The surface that this binder covered on bacterial L-rhamnose mutarotase was built mostly from helices and loops, with a little strand. It combined a hydrophobic patch of methionines and aromatic rings, acidic side chains on the helices, and a loop bearing glutamates and tryptophans.

Target sequence: MQRVAQIIRLKPEVIQEYKRIHAAVWPGVLEQIHGSGIRNYSIFLREPENLLFAYFEYHGDDLAADMARMADDPTTQEWWKVTDPMQSPLETIAEGEWWAGAEEVFHTD

The 81-residue minibinder met this surface with two helices and a C-terminal loop.

Starting sequence: GLSPEERELRRKREPAYKIFKTNYMRYYRALLDIIENRGDYSPEEYEREVRYALRLMRRAVRKFARAEATGNYDGFVVYFG

Here is the predicted structure of the unmutated complex.
């Protein structure tokens, strides 16, 4: 099992719409997340900085394969077409990132 | 035939390539959105935003090219919305 934390900025003009669509995420998107071994997926919004913090746990056996399968899912792709324009990557993202990864520095059960 | 090492590299390459391509296309769509909404930007802001989107695309290509050159396909992920 792997724990993942990610950060991105949310555009201020879409805050209410972002909250609205995440209160009713499309069933096919939820199914793909669950089918990819993702559990305990939470997204937190900190205003007024407009930072989104995501946390999830990966419980699968092959992360690369699960991510590639998610990338091929048409419903997930349509969801990303809605959410990507709402977000602004941090200036310090690594190559190939949109949400910035964050290092785990503490964990307790 | 392929050696066990060559088969394993191809197995690892396939998902990394799909992830790279998907992320590249997400950056490309971001660029297209900037172009379609040019009127929302000053000329200086427009140039900066275009340059930034192009940089994301170039960095994605460089990352995948480096993976091919080294045989290390770790670290390719998609991001959620």
């Amino acid at each position: 099992m792997q724990r993942v934390a990610q950060i991105i900025r949310l555009k201020p003009e879409v805050i209410q719409e972002y909250k609205r669509i995440h209160a009713a995420v499309w069933p096919g998107v939820l199914e793909q997340i669950h089918g990819s071994g993702i559990r305990n997926y939470s997204i937190f919004l900190r205003e007024p900085e407009n930072l989104l913090f995501a946390y999830f746990e990966y419980h699968g056996d092959d992360l690369a394969a699960d991510m590639a399968r998610m990338a091929d899912d048409p419903t997930t792709q349509e969801w990303w077409k809605v959410t990507d324009p709402m977000q602004s990557p941090l200036e310090t993202i690594a190559e190939g990132e949109w949400w910035a990864g964050a290092e785990e520095v503490f964990h307790t059960d | 035939g392929l050696s066990p090492e060559e088969r394993e590299l191809r197995r690892k390459r396939e998902p990394a390539y799909k992830i790279f391509k998907t992320n590249y296309m997400r950056y490309y769509r971001a660029l297209l959105d900037i172009i379609e909404n040019r009127g929302d930007y000053s000329p200086e802001e427009y140039e900066r935003e275009v340059r930034y989107a192009l940089r994301l695309m170039r960095r994605a290509v460089r990352k995948f090219a480096r993976a091919e050159a080294t045989g290390n396909y770790d670290g390719f992920v998609v991001y959620f919305g």

All structures here, and the binding outcomes drawn from them, were computed rather than measured. Each round made one edit to the current lead, initially the starting design, and was judged against it.

Predicted affinity following the first edit, K63L, turned out far lower. Lys63, on the binder's second helix, had rested against the target's Glu95 and hydrogen-bonded to its backbone. A leucine side chain offers neither charge nor a hydrogen bond, which may explain the drop, but the variant could not be placed reliably enough to read its contacts.

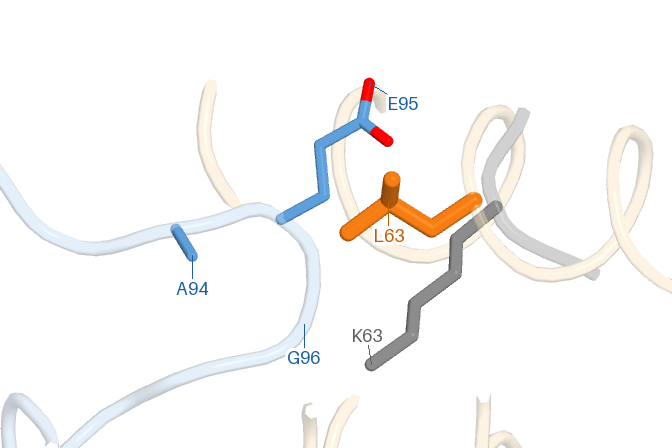
K63L laid onto the earlier pose, with the old side chain gray, the new one orange, and target Ala94, Glu95 and Gly96 blue. In every panel, a dashed line is a polar contact in that particular model; the text counts only contacts that most of the models share.

K63N was evaluated next, and the prediction was strongly unfavorable. Asparagine still touched the target's Glu95 but lost the backbone hydrogen bond, and new contacts from binder Tyr52 and Phe80 did not compensate. Polarity alone seemed a poor substitute for lysine.

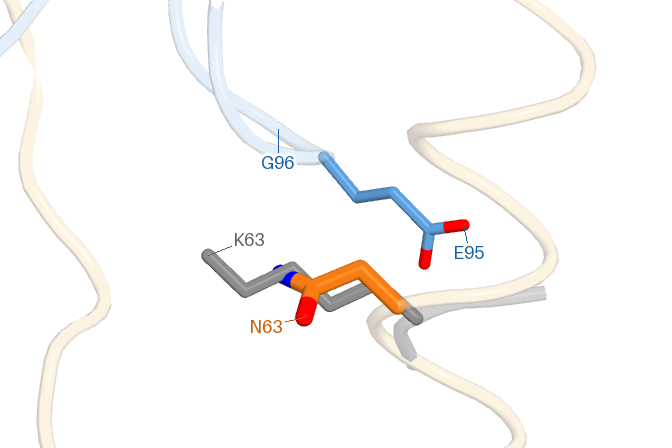
K63N beside target Glu95 and Gly96.

For K63Y, the computed verdict was a large loss. As with leucine, no dependable pose emerged. An uncharged ring presumably could not reproduce lysine's attraction to the target's Glu95.

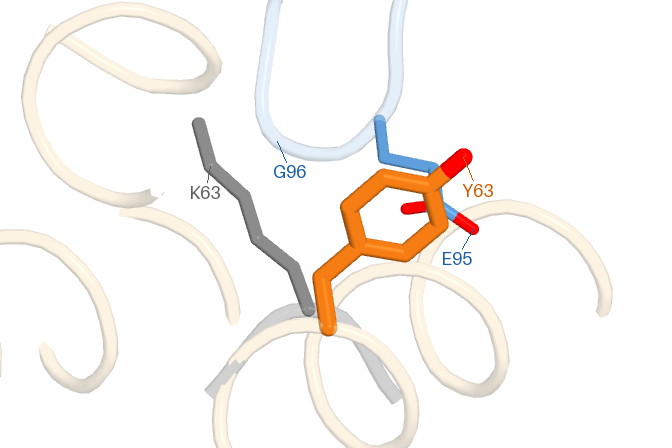
K63Y laid onto the earlier pose, near target Glu95 and Gly96.

The A30L form of the binder was predicted to grip the target about as tightly as the current lead. Ala30, on the first helix, had only grazed the target's Trp98, whereas leucine settled against it. Elsewhere, binder Lys63 lost its packing with target Glu95, and binder Phe80 traded target Phe56 for Ile33. Gains and losses may have cancelled, and alanine stayed.

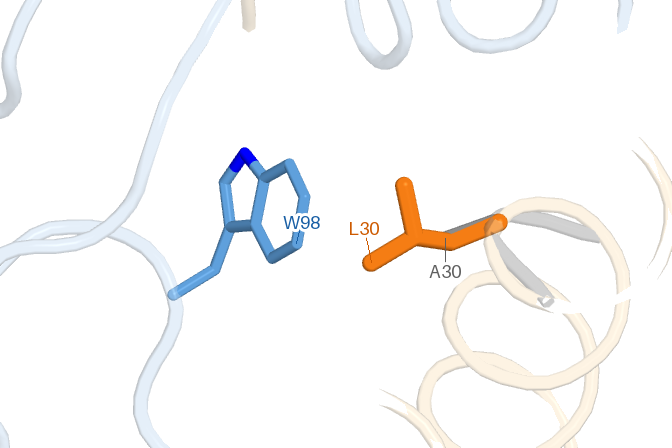
A30L beside target Trp98.

The K63T variant was expected to bind far less strongly than the current lead. Threonine formed a hydrogen bond to the target's Glu95, replacing lysine's packing and backbone bond. Simply bonding to that glutamate was apparently not enough.

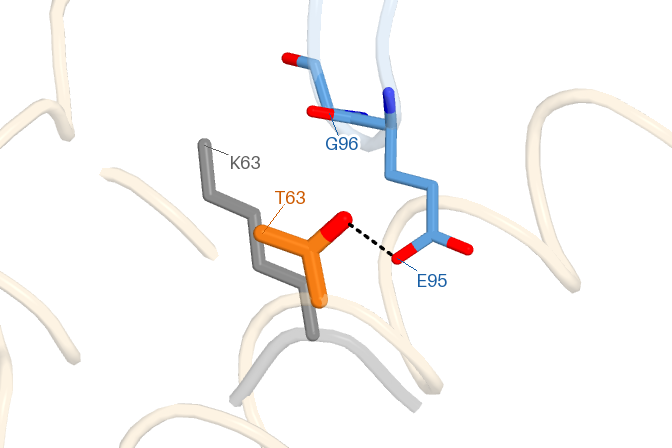
K63T with target Glu95 and Gly96.

Modelled affinity following Y27K turned out higher. Tyr27, on the binder's first helix, had lain against target Gly96 and Trp98 and hydrogen-bonded to the backbone of Gly96 and Glu97. Lysine only brushed Gly96 and Glu97, while binder Val78 gained a contact with target Ala71. The thinner local contacts did not explain the improvement, though a positive charge may suit this acidic loop. The Y27K variant became the current lead.

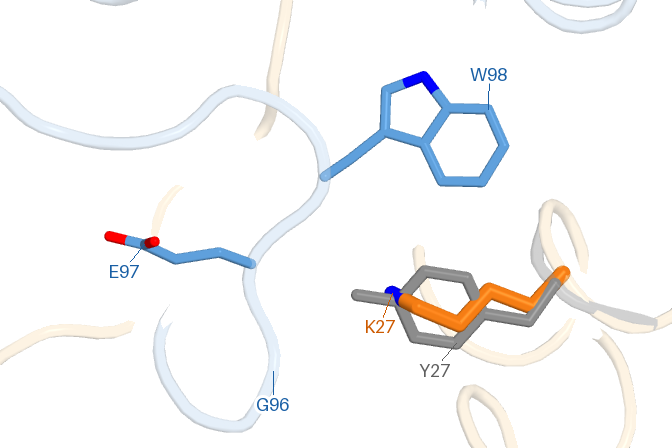
Y27K beside target Gly96, Glu97 and Trp98.

M25Q was evaluated, and the computed call was neutral. Neither methionine nor glutamine kept a lasting contact with the target from this first-helix position. Binder Arg29 came near the like-charged target Lys81 at no evident cost. The edit was not kept.

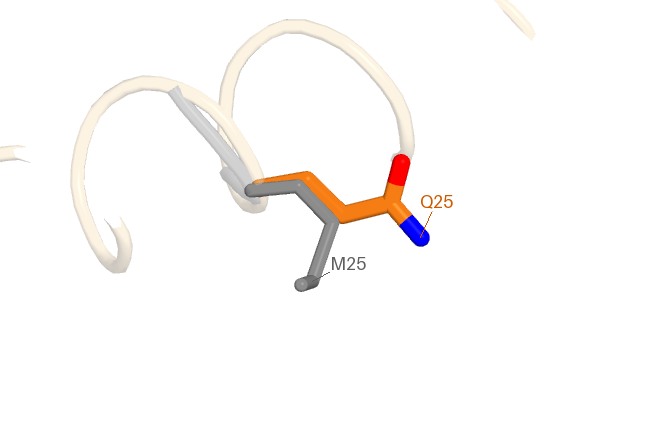
M25Q, with no target residue close enough to be drawn.

The predicted verdict on K63R was neutral. Arginine leaned on the target's Glu95 just as lysine did in the current lead, and binder Arg29 gained a salt bridge to target Asp84. Set beside the earlier substitutions, this suggested that position 63 needed a long, positively charged side chain. Lysine was retained.

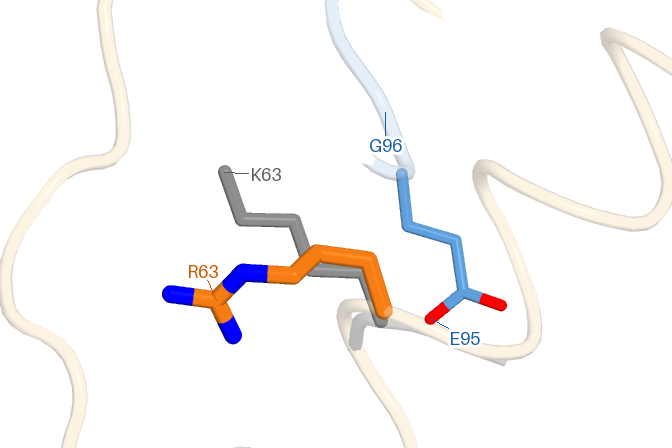
K63R near target Glu95 and Gly96.

The R59H form was modelled as holding the target about as tightly as the current lead. On the second helix, histidine preserved arginine's contact with target Glu95. Since histidine is mostly uncharged, the charge seemed less important here than one helical turn away at position 63. The current lead stood.

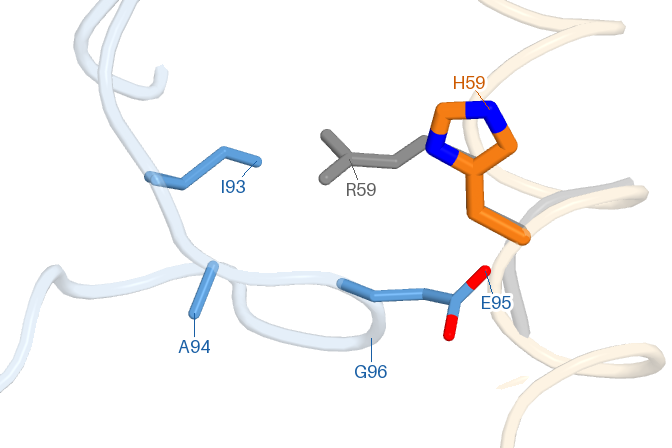
R59H alongside target Ile93, Ala94, Glu95 and Gly96.

The R26V variant was predicted to bind much more weakly than the current lead. Arg26, on the binder's first helix, had pressed against target Trp80 and formed a salt bridge with Asp84. Valine touched target Asp84 and Trp98 but could not pair with a charge. Binder Leu56 and Val78 also lost their respective contacts with target Trp98 and Ala71. Arginine's reach and charge probably both suited this site.

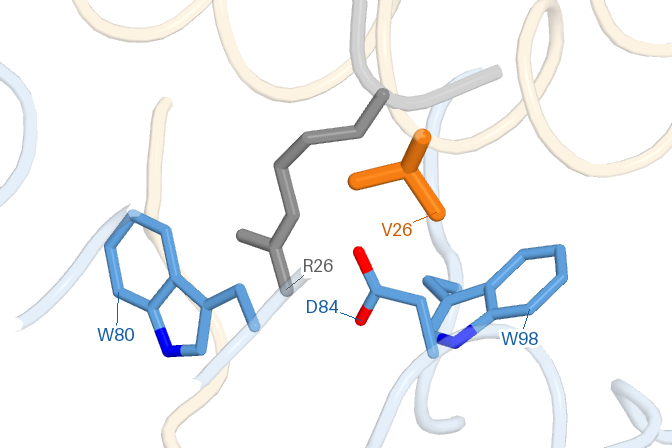
R26V among target Trp80, Asp84 and Trp98.

Computed affinity following K63D turned out far lower. Aspartate remained in contact with the target's Glu95, but set one negative charge beside another. Repulsion likely added to the cost of removing lysine.

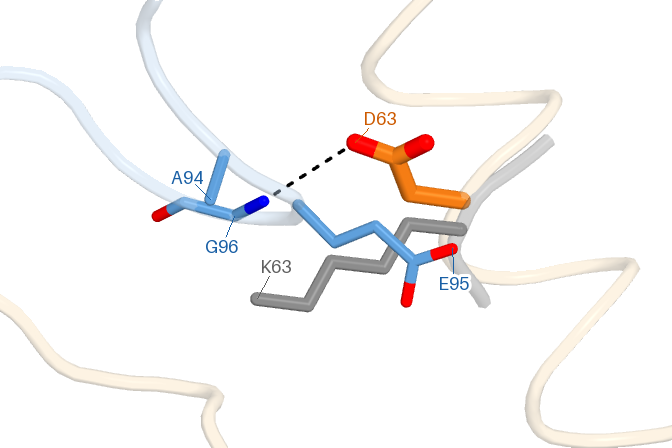
K63D next to target Ala94, Glu95 and Gly96.

When R26M was evaluated, the prediction was strongly unfavorable. Methionine kept the contact with target Trp80 but gave up the salt bridge to Asp84, and binder Leu56 and Val78 lost the same contacts as with valine. Because touching the tryptophan did not rescue the design, the salt bridge looked like the critical feature.

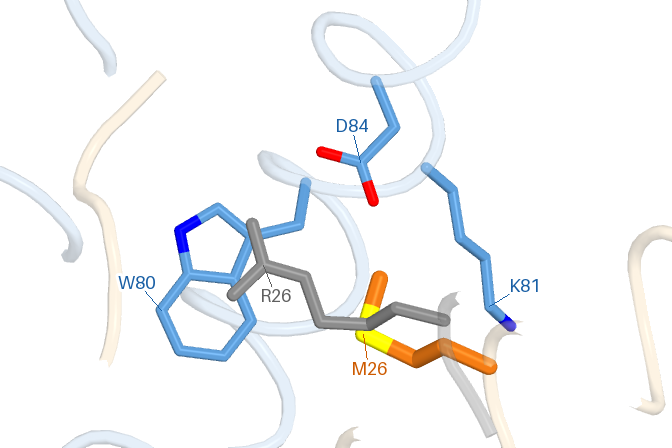
R26M with target Trp80, Lys81 and Asp84.

For R59E, the modelled verdict was neutral. Glutamate lay against target Glu95 as arginine had, while binder Val78 lost touch with target Ala71. Tolerance of a reversed charge again suggested that charge mattered little at position 59. The edit was not carried forward.

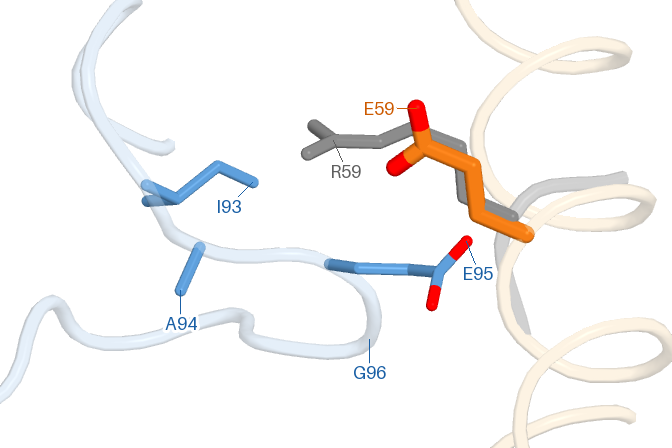
R59E near target Ile93, Ala94, Glu95 and Gly96.

The R59A form was predicted to grip the target more tightly. Alanine scarcely reached target Glu95 and Gly96, and contacts shifted elsewhere. Binder Val77 met target Leu63, and binder Gly81 gained a backbone hydrogen bond to target Gln87. Meanwhile, binder Thr22 parted from target Trp80, and binder Tyr79 lost its backbone bond to Trp80 and its contact with target Glu97. Since histidine and glutamate had been neutral, removing bulk may have let the binder settle differently, although the contacts left the cause uncertain. R59A joined Y27K in the current lead.

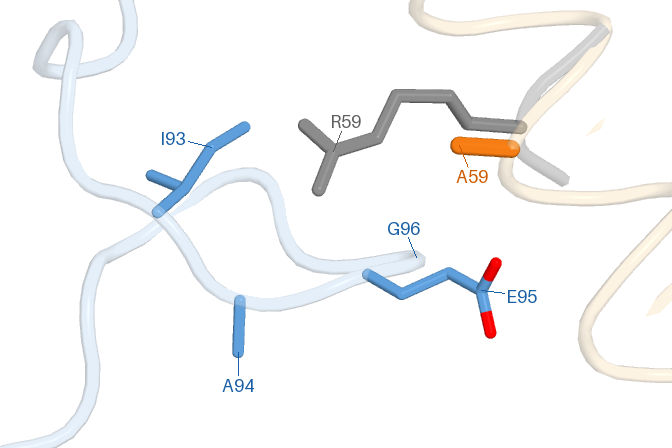
R59A beside target Ile93, Ala94, Glu95 and Gly96.

The G81F variant was expected to bind less strongly than the current lead. Gly81, the binder's last residue, had hydrogen-bonded through its backbone to target Tyr18, His22 and Gln87. Phenylalanine kept only the Gln87 bond, while its ring contacted target His22, Val25, Val29, Ile33, Tyr41, Ile43 and Trp79. The added packing apparently did not repay the lost hydrogen bonds, which depend on precise backbone placement.

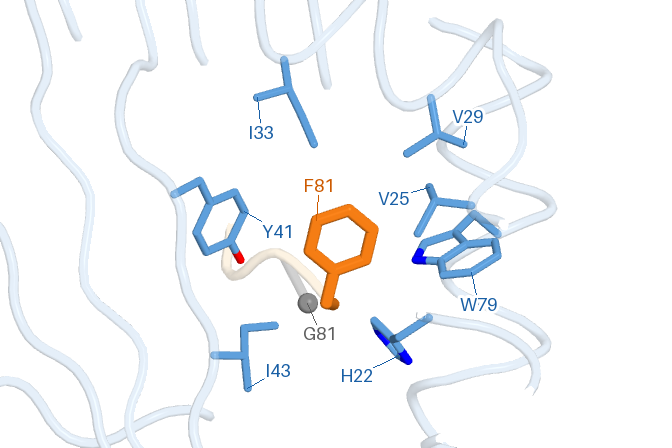
G81F among target His22, Val25, Val29, Ile33, Tyr41, Ile43 and Trp79.

Predicted affinity following F76H turned out lower. Phe76, in the binder's terminal loop, had only skimmed target Met67, and histidine made no persistent contact. Neighboring Val77 came away from target Leu63 and Met67, and binder Lys18 lost packing against target Asp72, although binder Thr22 and Tyr79 gained contacts. The phenyl ring may have helped position the loop, and it stayed.

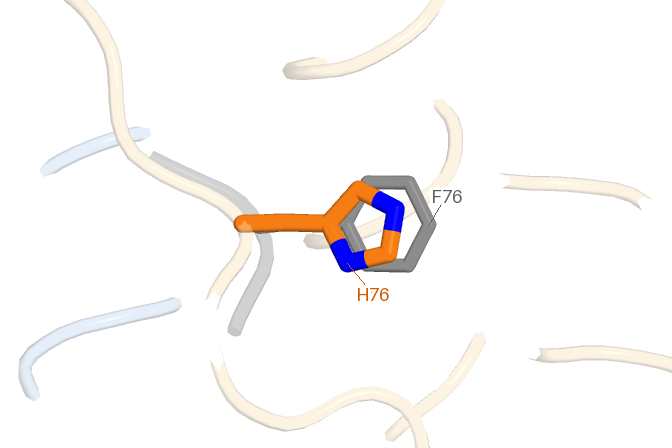
F76H, with no target residue near enough to be shown.

The best design overall carried Y27K and R59A and was predicted to bind far better than the start, with a confidently modelled interface.

Final sequence: GLSPEERELRRKREPAYKIFKTNYMRKYRALLDIIENRGDYSPEEYEREVRYALRLMRAAVRKFARAEATGNYDGFVVYFG

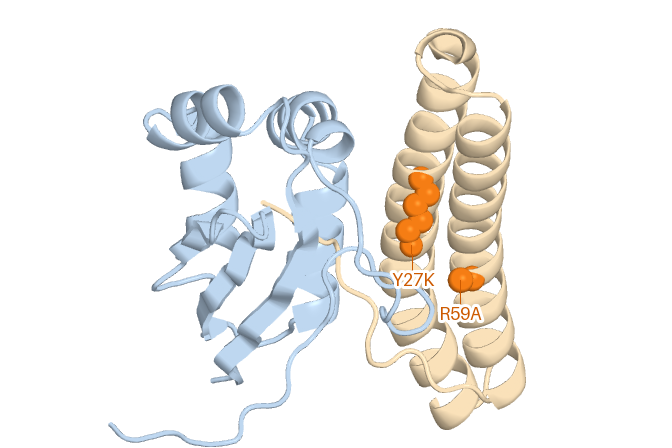
The final complex, with the target pale blue, the binder pale orange, and the side chains changed by Y27K and R59A as orange spheres.

Taken together, the predictions favored long, positive side chains at particular acidic sites: binder Arg26 against target Asp84 and Trp80, and lysine or arginine at binder position 63 against target Glu95. They also preferred lysine to tyrosine at position 27, where in the final model it hydrogen-bonded to the backbone of target Gly96 and touched Trp98. Further salt bridges, untested by edits, joined binder Lys18 to target Asp72 and binder Arg62 and Arg66 to target Glu95.

Much of the modelled hydrophobic contact came from binder Ile19 and Val77 through Phe80, also unedited, which covered target Met67, Met70, Trp80 and nearby residues. Flanking that loop stretch, the predictions favored phenylalanine over histidine at binder position 76 and glycine over phenylalanine at 81. Small alanine did best at 59, while the edits at 25 and 30 made little difference. What the predictions disfavored most was removing the positive charge at 26 or 63, and they warned against exchanging terminal backbone hydrogen bonds for extra bulk.